Biochemist: The site on this PIN domain-containing protein from Bacteroidota mixes greasy helical surface with charged side chains and exposed backbone. How does a nanobody cover it without stranding polar groups away from water?

The target is: MSKAFIDTDVILDFMIARGPFAMDAARIFTLSEKKQISICTTGLVFSNAYYVLRKLGTHQKVMEKLSQLARLIDIIALSKASVLQALDSKFGDFEDALQHYAALSENVKTIVTRNVKDFRNSELAVLTPDQYLSSLK

The starting nanobody is: DVQLQASGGGSVQAGGSLRLSCVASQNPDSFFWIGWYRQVPGSQRERVALIFLDTTDIAGSVEGRFTISRDNAKNSIYLQMNNLKPEDSAVYYCRAFLRRDYWGQGTQVTVSS

This is the structural model for those sequences.
Amino acid sequence: MSKAFIDTDVILDFMIARGPFAMDAARIFTLSEKKQISICTTGLVFSNAYYVLRKLGTHQKVMEKLSQLARLIDIIALSKASVLQALDSKFGDFEDALQHYAALSENVKTIVTRNVKDFRNSELAVLTPDQYLSSLK
Amino acid sequence: DVQLQASGGGSVQAGGSLRLSCVASQNPDSFFWIGWYRQVPGSQRERVALIFLDTTDIAGSVEGRFTISRDNAKNSIYLQMNNLKPEDSAVYYCRAFLRRDYWGQGTQVTVSS
Repeated sequence: MSKAFIDTDVILDFMIARGPFAMDAARIFTLSEKKQISICTTGLVFSNAYYVLRKLGTHQKVMEKLSQLARLIDIIALSKASVLQALDSKFGDFEDALQHYAALSENVKTIVTRNVKDFRNSELAVLTPDQYLSSLK
Repeated sequence: DVQLQASGGGSVQAGGSLRLSCVASQNPDSFFWIGWYRQVPGSQRERVALIFLDTTDIAGSVEGRFTISRDNAKNSIYLQMNNLKPEDSAVYYCRAFLRRDYWGQGTQVTVSS
């Protein structure tokens, strides 16, 4: 079963149930729970989510939600090699570069992102959540 | 498995009030998030109100008129709908995410002018 990499923005859409892809993101997580697909991300999402969620709840409650997230999605390594590749890249957004090279290093062939244009020059299939769901049919 | 049972819909004249209830099979705080969505025929379901962490999120179209609350002892959430308008007419659904998405049965709200 092929893995799809879910970028930070899509995971945040899921977690706060907002944004253009919140409904589709929830469906992607549901399909993964049903073992119809496999999904992954890096630890970057946890740092970003912590800062966002601390505006909405206490440290303890936020840590509980992050623990729930960690049970829903595989977390792949962000190696020194991936960081160095990201630093040497032509990506306009450094976080996107980090995610791209982490996915590439784990032979993940699909990135699910809010904005496909952010992943130019990718050898990977780069899809929005709704495009990814359509591709599974 | 998670069960969600929504109730409290009905017909009311514009300016009226209704209170929707959703009884869950477990404590509302145990869900990743829980709340209310609505659907007008021919449209996608839209978020109305949601409880997440220590905060509530209310859609801009109903802000100031609708409030969401919970009663953990009764495994329930509520949607208090005040100053109802004809455009609030829709099927209202309770929704929760635990490890996957769960939807309750809809309850119809009809607001006549």

Structural biologist: All structures and binding outcomes here are computed, not measured. Numbering is sequential along each chain, with no antibody scheme. Each design mutates the best binder so far, the reference.

Biochemist: In the binder's CDR1, F32 lies against target F14, M15, Q68, L69 and L72, and its backbone hydrogen-bonds to K65. Rate F32G: helps, hurts, or neutral?

Structural biologist: Hurts badly, by prediction. No reliable bound arrangement emerges. Glycine probably empties a hydrophobic pocket and loosens the loop.

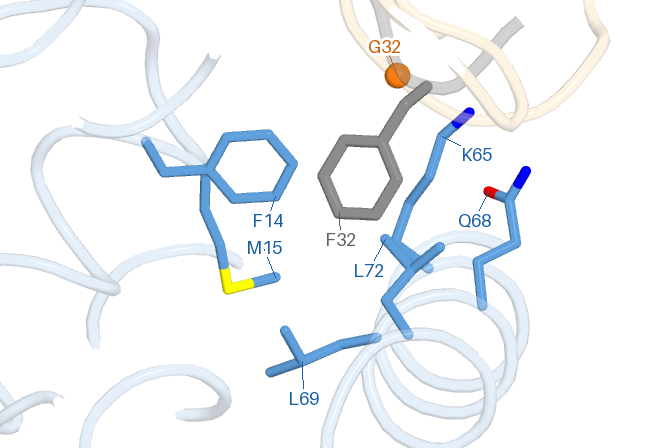
F32G overlaid on the earlier pose, with the old side chain gray, the new residue orange, and target F14, M15, K65, Q68, L69 and L72 blue. These views use one predicted model apiece and draw its polar contacts as dashes; the text counts only contacts that most of the models share.

Biochemist: In CDR3, F97 touches target F14, A26 and F29. I'm curious whether F97Y holds the target more firmly than the reference does.

Structural biologist: Yes, more firmly in the model, so this becomes the reference. Tyrosine keeps the ring against target F14 and A26 while hydrogen-bonding to T30 and the backbone of A26 and T30. Its hydroxyl seems to suit this patch's polar edge.

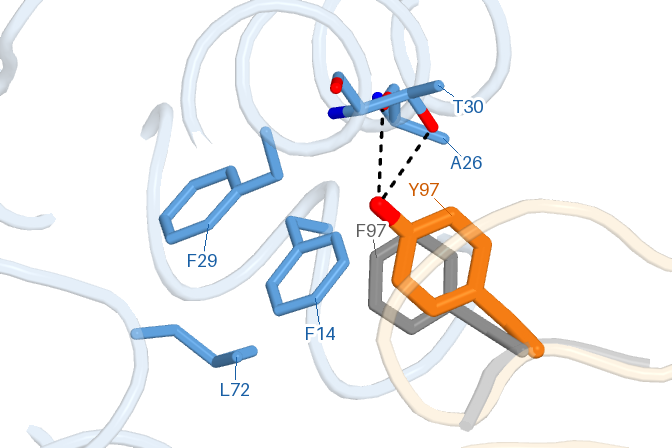
F97Y with target F14, A26, F29 and T30.

Biochemist: Binder D101 only grazes target T30. Could D101S cost some grip?

Structural biologist: Yes, the predicted grip loosens, so aspartate stays. Serine grazes the same residue, and the contacts don't explain the loss.

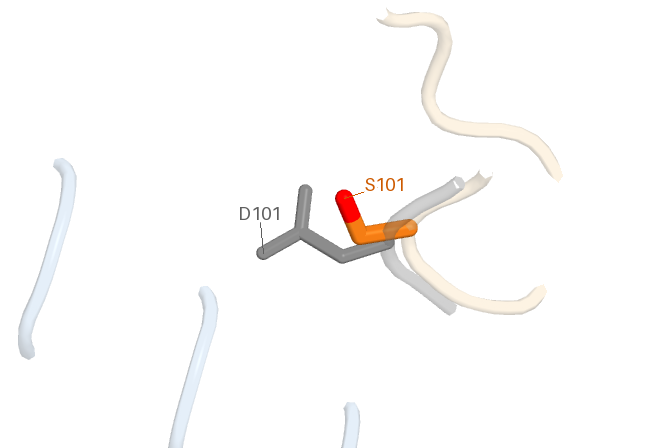
D101S, with no target residue near enough to draw.

Biochemist: In CDR2, D54 hydrogen-bonds to the backbone of target L56 and T58, touches G57 and forms a salt bridge with K61. Does binding get worse or better with D54E?

Structural biologist: Worse, the prediction says. Glutamate retains both backbone bonds but loses the salt bridge. The extra methylene probably puts the same charge in a less useful place.

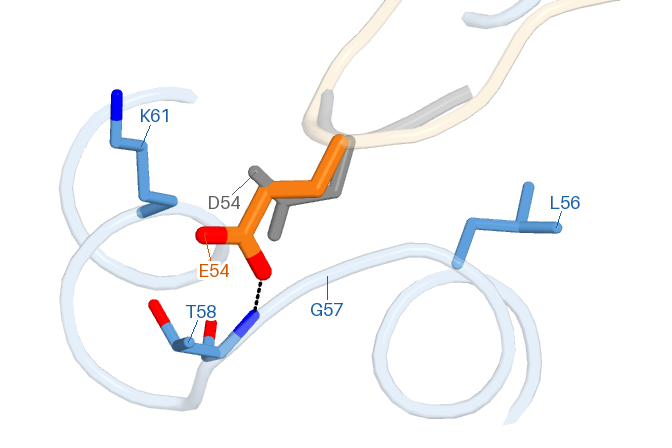
D54E with target L56, G57, T58 and K61.

Biochemist: Binder D54 pairs with target K61, binder Y97 bonds to target A26 and T30, and binder L98 brushes target Q68 and L72. Would you expect D54E+Y97R+L98V to help engagement?

Structural biologist: No, it is expected to hinder it greatly. E54 again lacks the salt bridge. R97 bonds to the backbone of target F14 and A22 instead, and V98 makes little contact. Losing both the ion pair and the ring may matter, but this design cannot apportion blame.

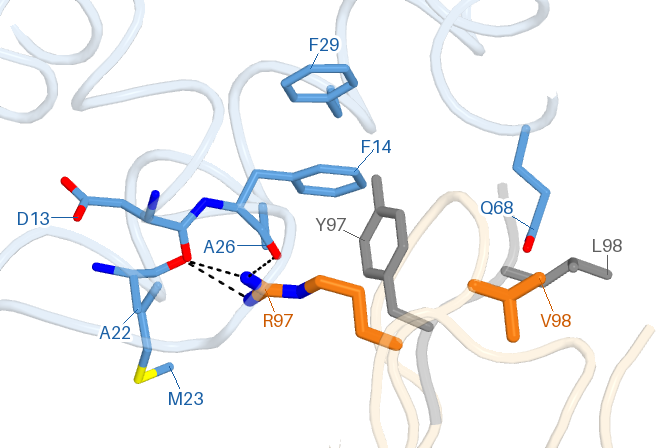
Y97R+L98V with target F14, A22, A26, F29 and Q68.

Biochemist: Binder R100 rests on target T30, near the positive charge of K34. Does R100T weaken the interaction?

Structural biologist: No, the computed interaction tightens, and the mutation is carried forward. Threonine sits against target T30 and E33. It likely relieves repulsion from the lysine while still covering the helix.

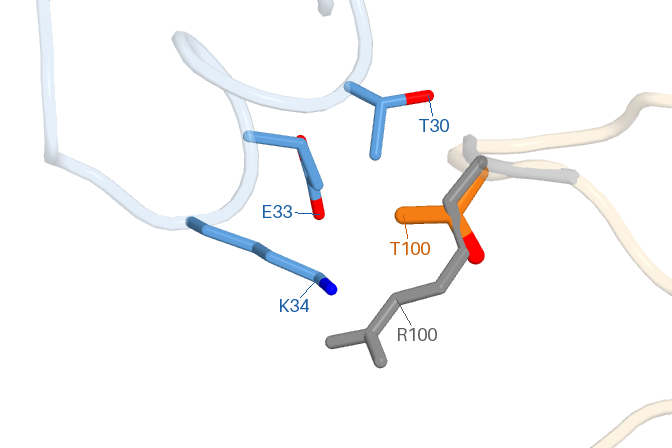
R100T with target T30, E33 and K34.

Biochemist: Binder T55 hydrogen-bonds to the backbone of target L56. How do you rate T55R: helpful, harmful or neutral?

Structural biologist: About neutral, by prediction, so the reference stands. Arginine lies against target L56 and bonds to the backbone of K55, apparently trading one polar contact for another.

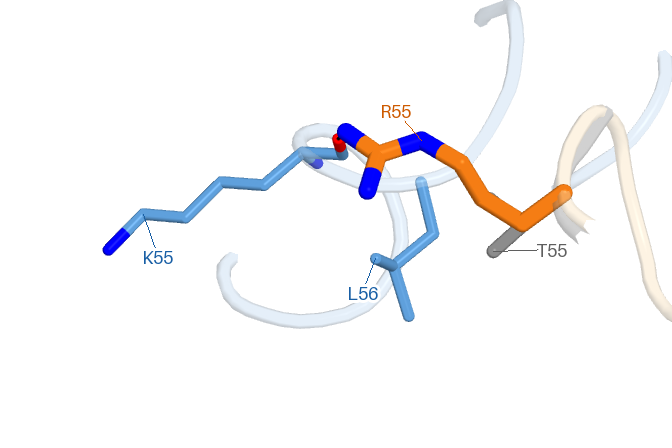
T55R with target K55 and L56.

Biochemist: Binder Y97 covers target F14 and A26 and hydrogen-bonds to A26 and T30. Would Y97W leave the target bound more firmly?

Structural biologist: No, less firmly in the model. Tryptophan reaches target F14, F29 and L72 and still bonds to T30, but the bonds to the helix backbone disappear. The larger ring probably cannot reproduce the placement of tyrosine's hydroxyl.

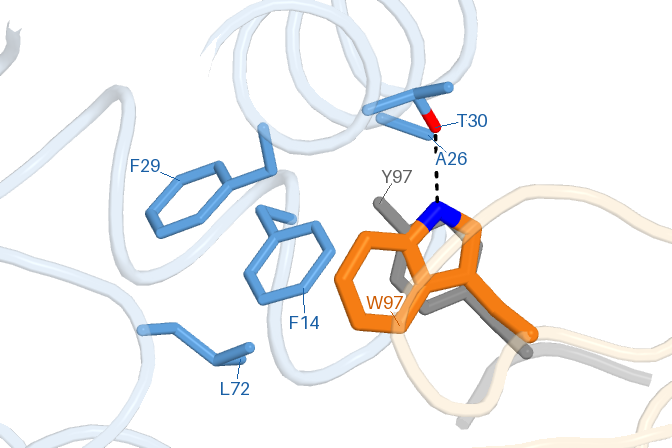
Y97W with target F14, A26, F29, T30 and L72.

Biochemist: In CDR3, R99 lies along target E33 and L72, forming a salt bridge with E33. Could R99Y cost the binder some grip?

Structural biologist: Yes, the modelled grip loosens. Tyrosine spreads over target E33, Q68, R71 and L72, but the ion pair goes, and binder T100 loses its contacts. Wider coverage seems a poor exchange for matched charge here.

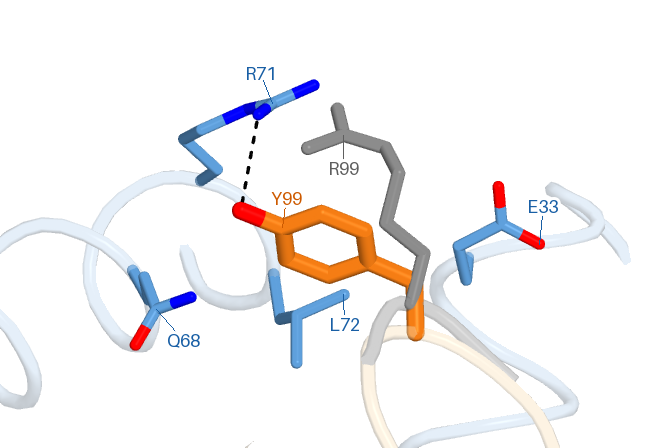
R99Y with target E33, Q68, R71 and L72.

Biochemist: Binder F32 still sits among target F14, M15, Q68, L69 and L72. Can you tell me whether F32I makes binding worse or better?

Structural biologist: Worse, as computed. Isoleucine keeps target F14, M15 and Q68 but misses both leucines. Although hydrophobic, the shorter, branched side chain probably underfills the pocket.

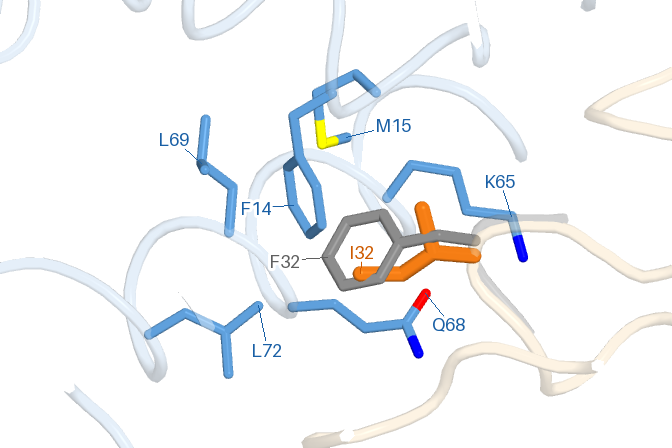
F32I with target F14, M15, Q68, L69 and L72.

Biochemist: The reference still has T55 bonded to the backbone of target L56. Would you expect T55L to help it engage?

Structural biologist: No, the prediction is a large loss. Leucine touches target L56 without a hydrogen bond, and elsewhere binder D29 loses a salt bridge to target K61. Threonine and arginine both bond to the target backbone, which suggests this position needs a polar group.

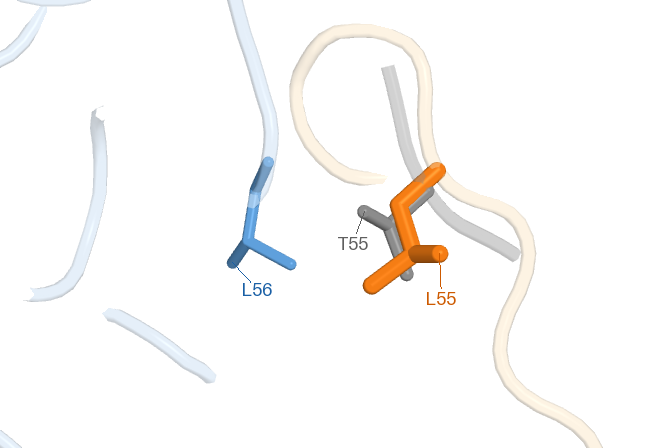
T55L with target L56.

Biochemist: In CDR2, F52 touches target I16, while binder L53 meets the target's own L53, L56, K61 and V62. Binder T55 has its backbone partner, target L56. Does F52V+L53I+T55R weaken the interaction?

Structural biologist: No, the predicted interaction tightens, and all three enter the reference. V52 contacts target I16 and L56, and I53 contacts target L53, L56, K61 and K65. R55 rests on target L56 and now bonds to the backbone of I16. Since T55R alone is neutral, the gain presumably needs one or both other mutations, perhaps through repacking of the loop.

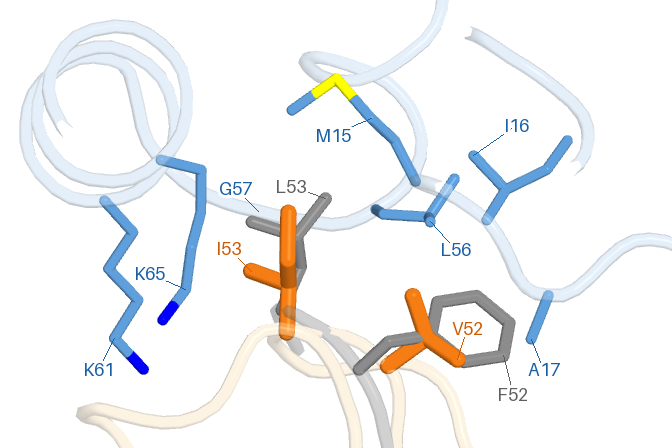
F52V+L53I with target I16, L56, K61 and K65.

Biochemist: Binder Y97 retains its ring against target F14 and A26 and its bonds to A26 and T30. Rate Y97R by itself: helps, hurts, or neutral?

Structural biologist: Hurts severely, in the model. Arginine still touches target F14 and A26, but replaces tyrosine's hydrogen bonds with one to the F14 backbone, which binder W33 stops bonding to. It may compete with that neighbour while bringing charge into a greasy patch.

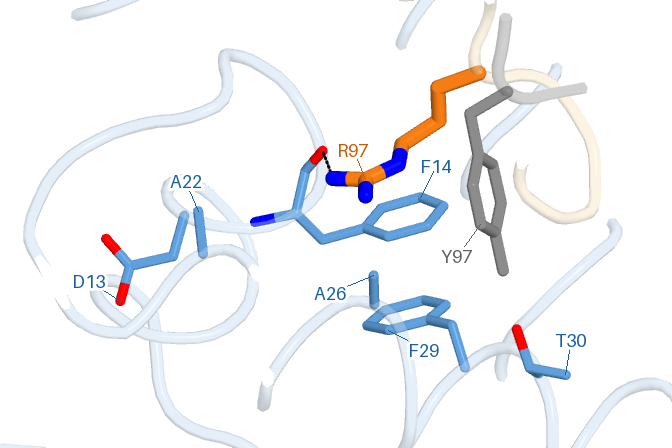
Y97R with target F14, A22, A26, F29 and T30.

Biochemist: Binder F32 spans the pocket from target F14 and M15 to Q68, L69 and L72. I'm curious whether F32H gives a firmer hold.

Structural biologist: No, a far weaker one is predicted. Histidine keeps target F14 and M15 and gains a hydrogen bond to Q68, but loses both leucines. That bond probably cannot repay burying a smaller, polar ring.

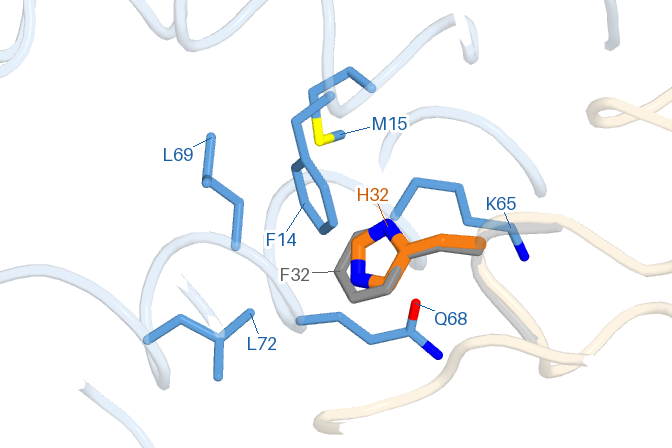
F32H with target F14, M15, Q68, L69 and L72.

Biochemist: Binder R99 pairs with target E33 and touches L72, but also sits near the like charge of target R71. Could R99S cost some grip?

Structural biologist: Yes, the computed grip loosens. Serine touches only target E33, with no salt bridge, and binder T100 again loses its contacts. Arginine's attraction and reach apparently outweigh the nearby repulsion.

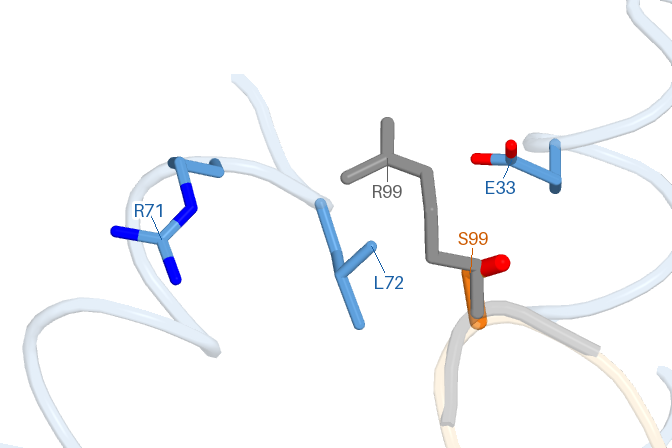
R99S with target E33, R71 and L72.

Biochemist: Binder T100 sits against target T30 and E33. Is binding worse or better with T100I?

Structural biologist: Most likely neither, by prediction, so threonine stays. Isoleucine keeps those contacts and adds target K34. Both residues are uncharged, which fits the idea that removing arginine's charge is what counts.

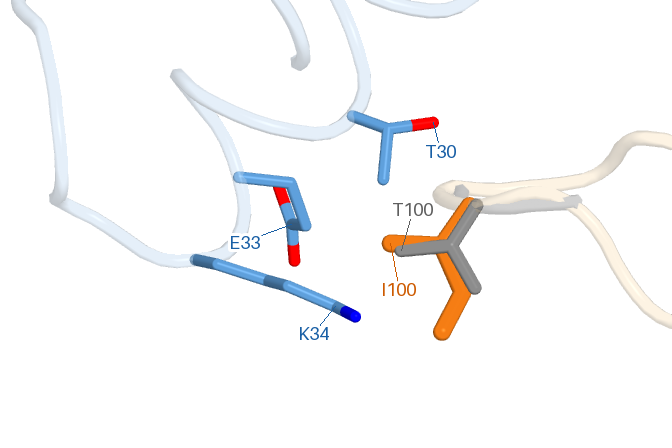
T100I with target T30, E33 and K34.

Biochemist: In CDR1, the backbone of D29 bonds to target K65. Binder V52 touches target I16 and L56, and binder T100 touches target T30 and E33. Would you expect D29E+V52Q+T100D to help engagement?

Structural biologist: No, it is predicted to hinder it greatly, although E29 and D100 gain salt bridges to target K61 and K34, respectively. Q52 gives up valine's packing and bonds to the backbone of target I16, while binder R55 loses its bond there. Disturbing CDR2 may outweigh the new ion pairs, but none of these mutations is seen alone.

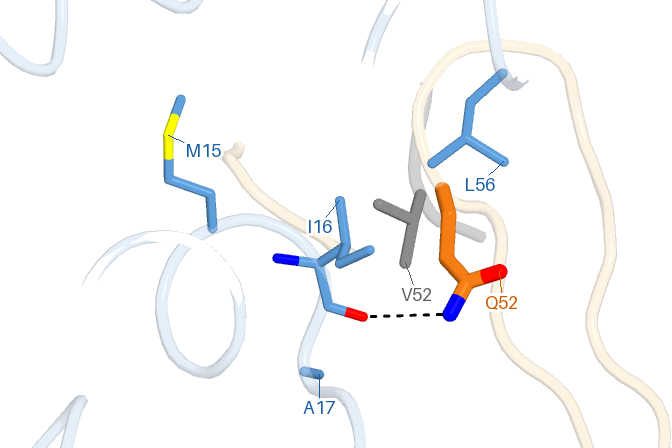
V52Q with target M15, I16, A17 and L56.

Biochemist: In CDR1, W33 lies over target A17 and A26 and hydrogen-bonds to the backbone of F14. Does W33I weaken the interaction?

Structural biologist: Yes, the modelled interaction weakens drastically, leaving no trustworthy placement from which to read contacts. Isoleucine offers neither the broad indole face nor its NH donor, and both plausibly matter.

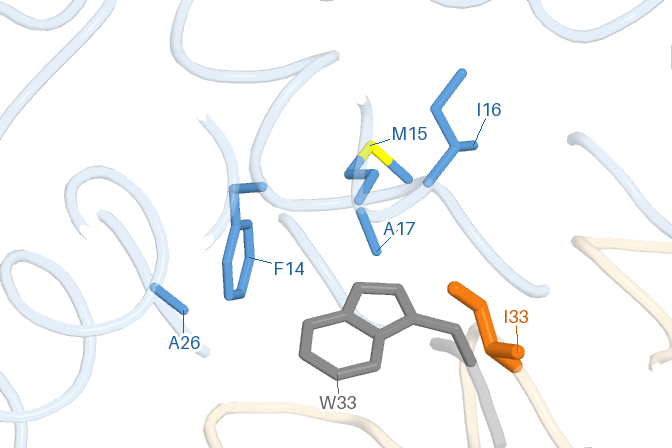
W33I with target F14, A17 and A26.

Biochemist: Which design comes out best overall?

Structural biologist: The one carrying F52V+L53I+T55R+F97Y+R100T. It is predicted to bind far better than the start, with a confidently modelled interface.

Its sequence is: DVQLQASGGGSVQAGGSLRLSCVASQNPDSFFWIGWYRQVPGSQRERVALIVIDRTDIAGSVEGRFTISRDNAKNSIYLQMNNLKPEDSAVYYCRAYLRTDYWGQGTQVTVSS

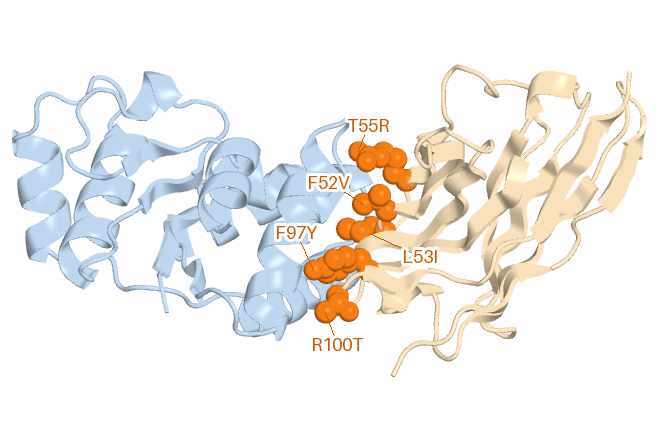
The whole final complex, with the target pale blue, the binder pale orange and side chains that differ from the start as orange spheres.

Biochemist: What does this target want from a binder, then?

Structural biologist: The predictions favor three binder aromatics around target F14. F32 supplies a nonpolar ring long enough to reach target L69 and L72. W33 and Y97 each combine ring packing with hydrogen bonding to the target backbone.

Around that core, they favor two well-placed charges, binder D54 against target K61 and binder R99 against target E33. CDR2 does best with branched hydrophobics at 52 and 53 together with a hydrogen-bonding side chain at 55. In CDR3, an uncharged residue suits position 100, and aspartate outperforms serine at 101 for reasons that remain unclear.

They disfavor shrinking the core rings, putting arginine or tryptophan at binder position 97, lengthening D54, removing the charge at 99 and placing leucine at 55. A new hydrogen bond or salt bridge looks most useful when the existing hydrophobic packing is largely kept.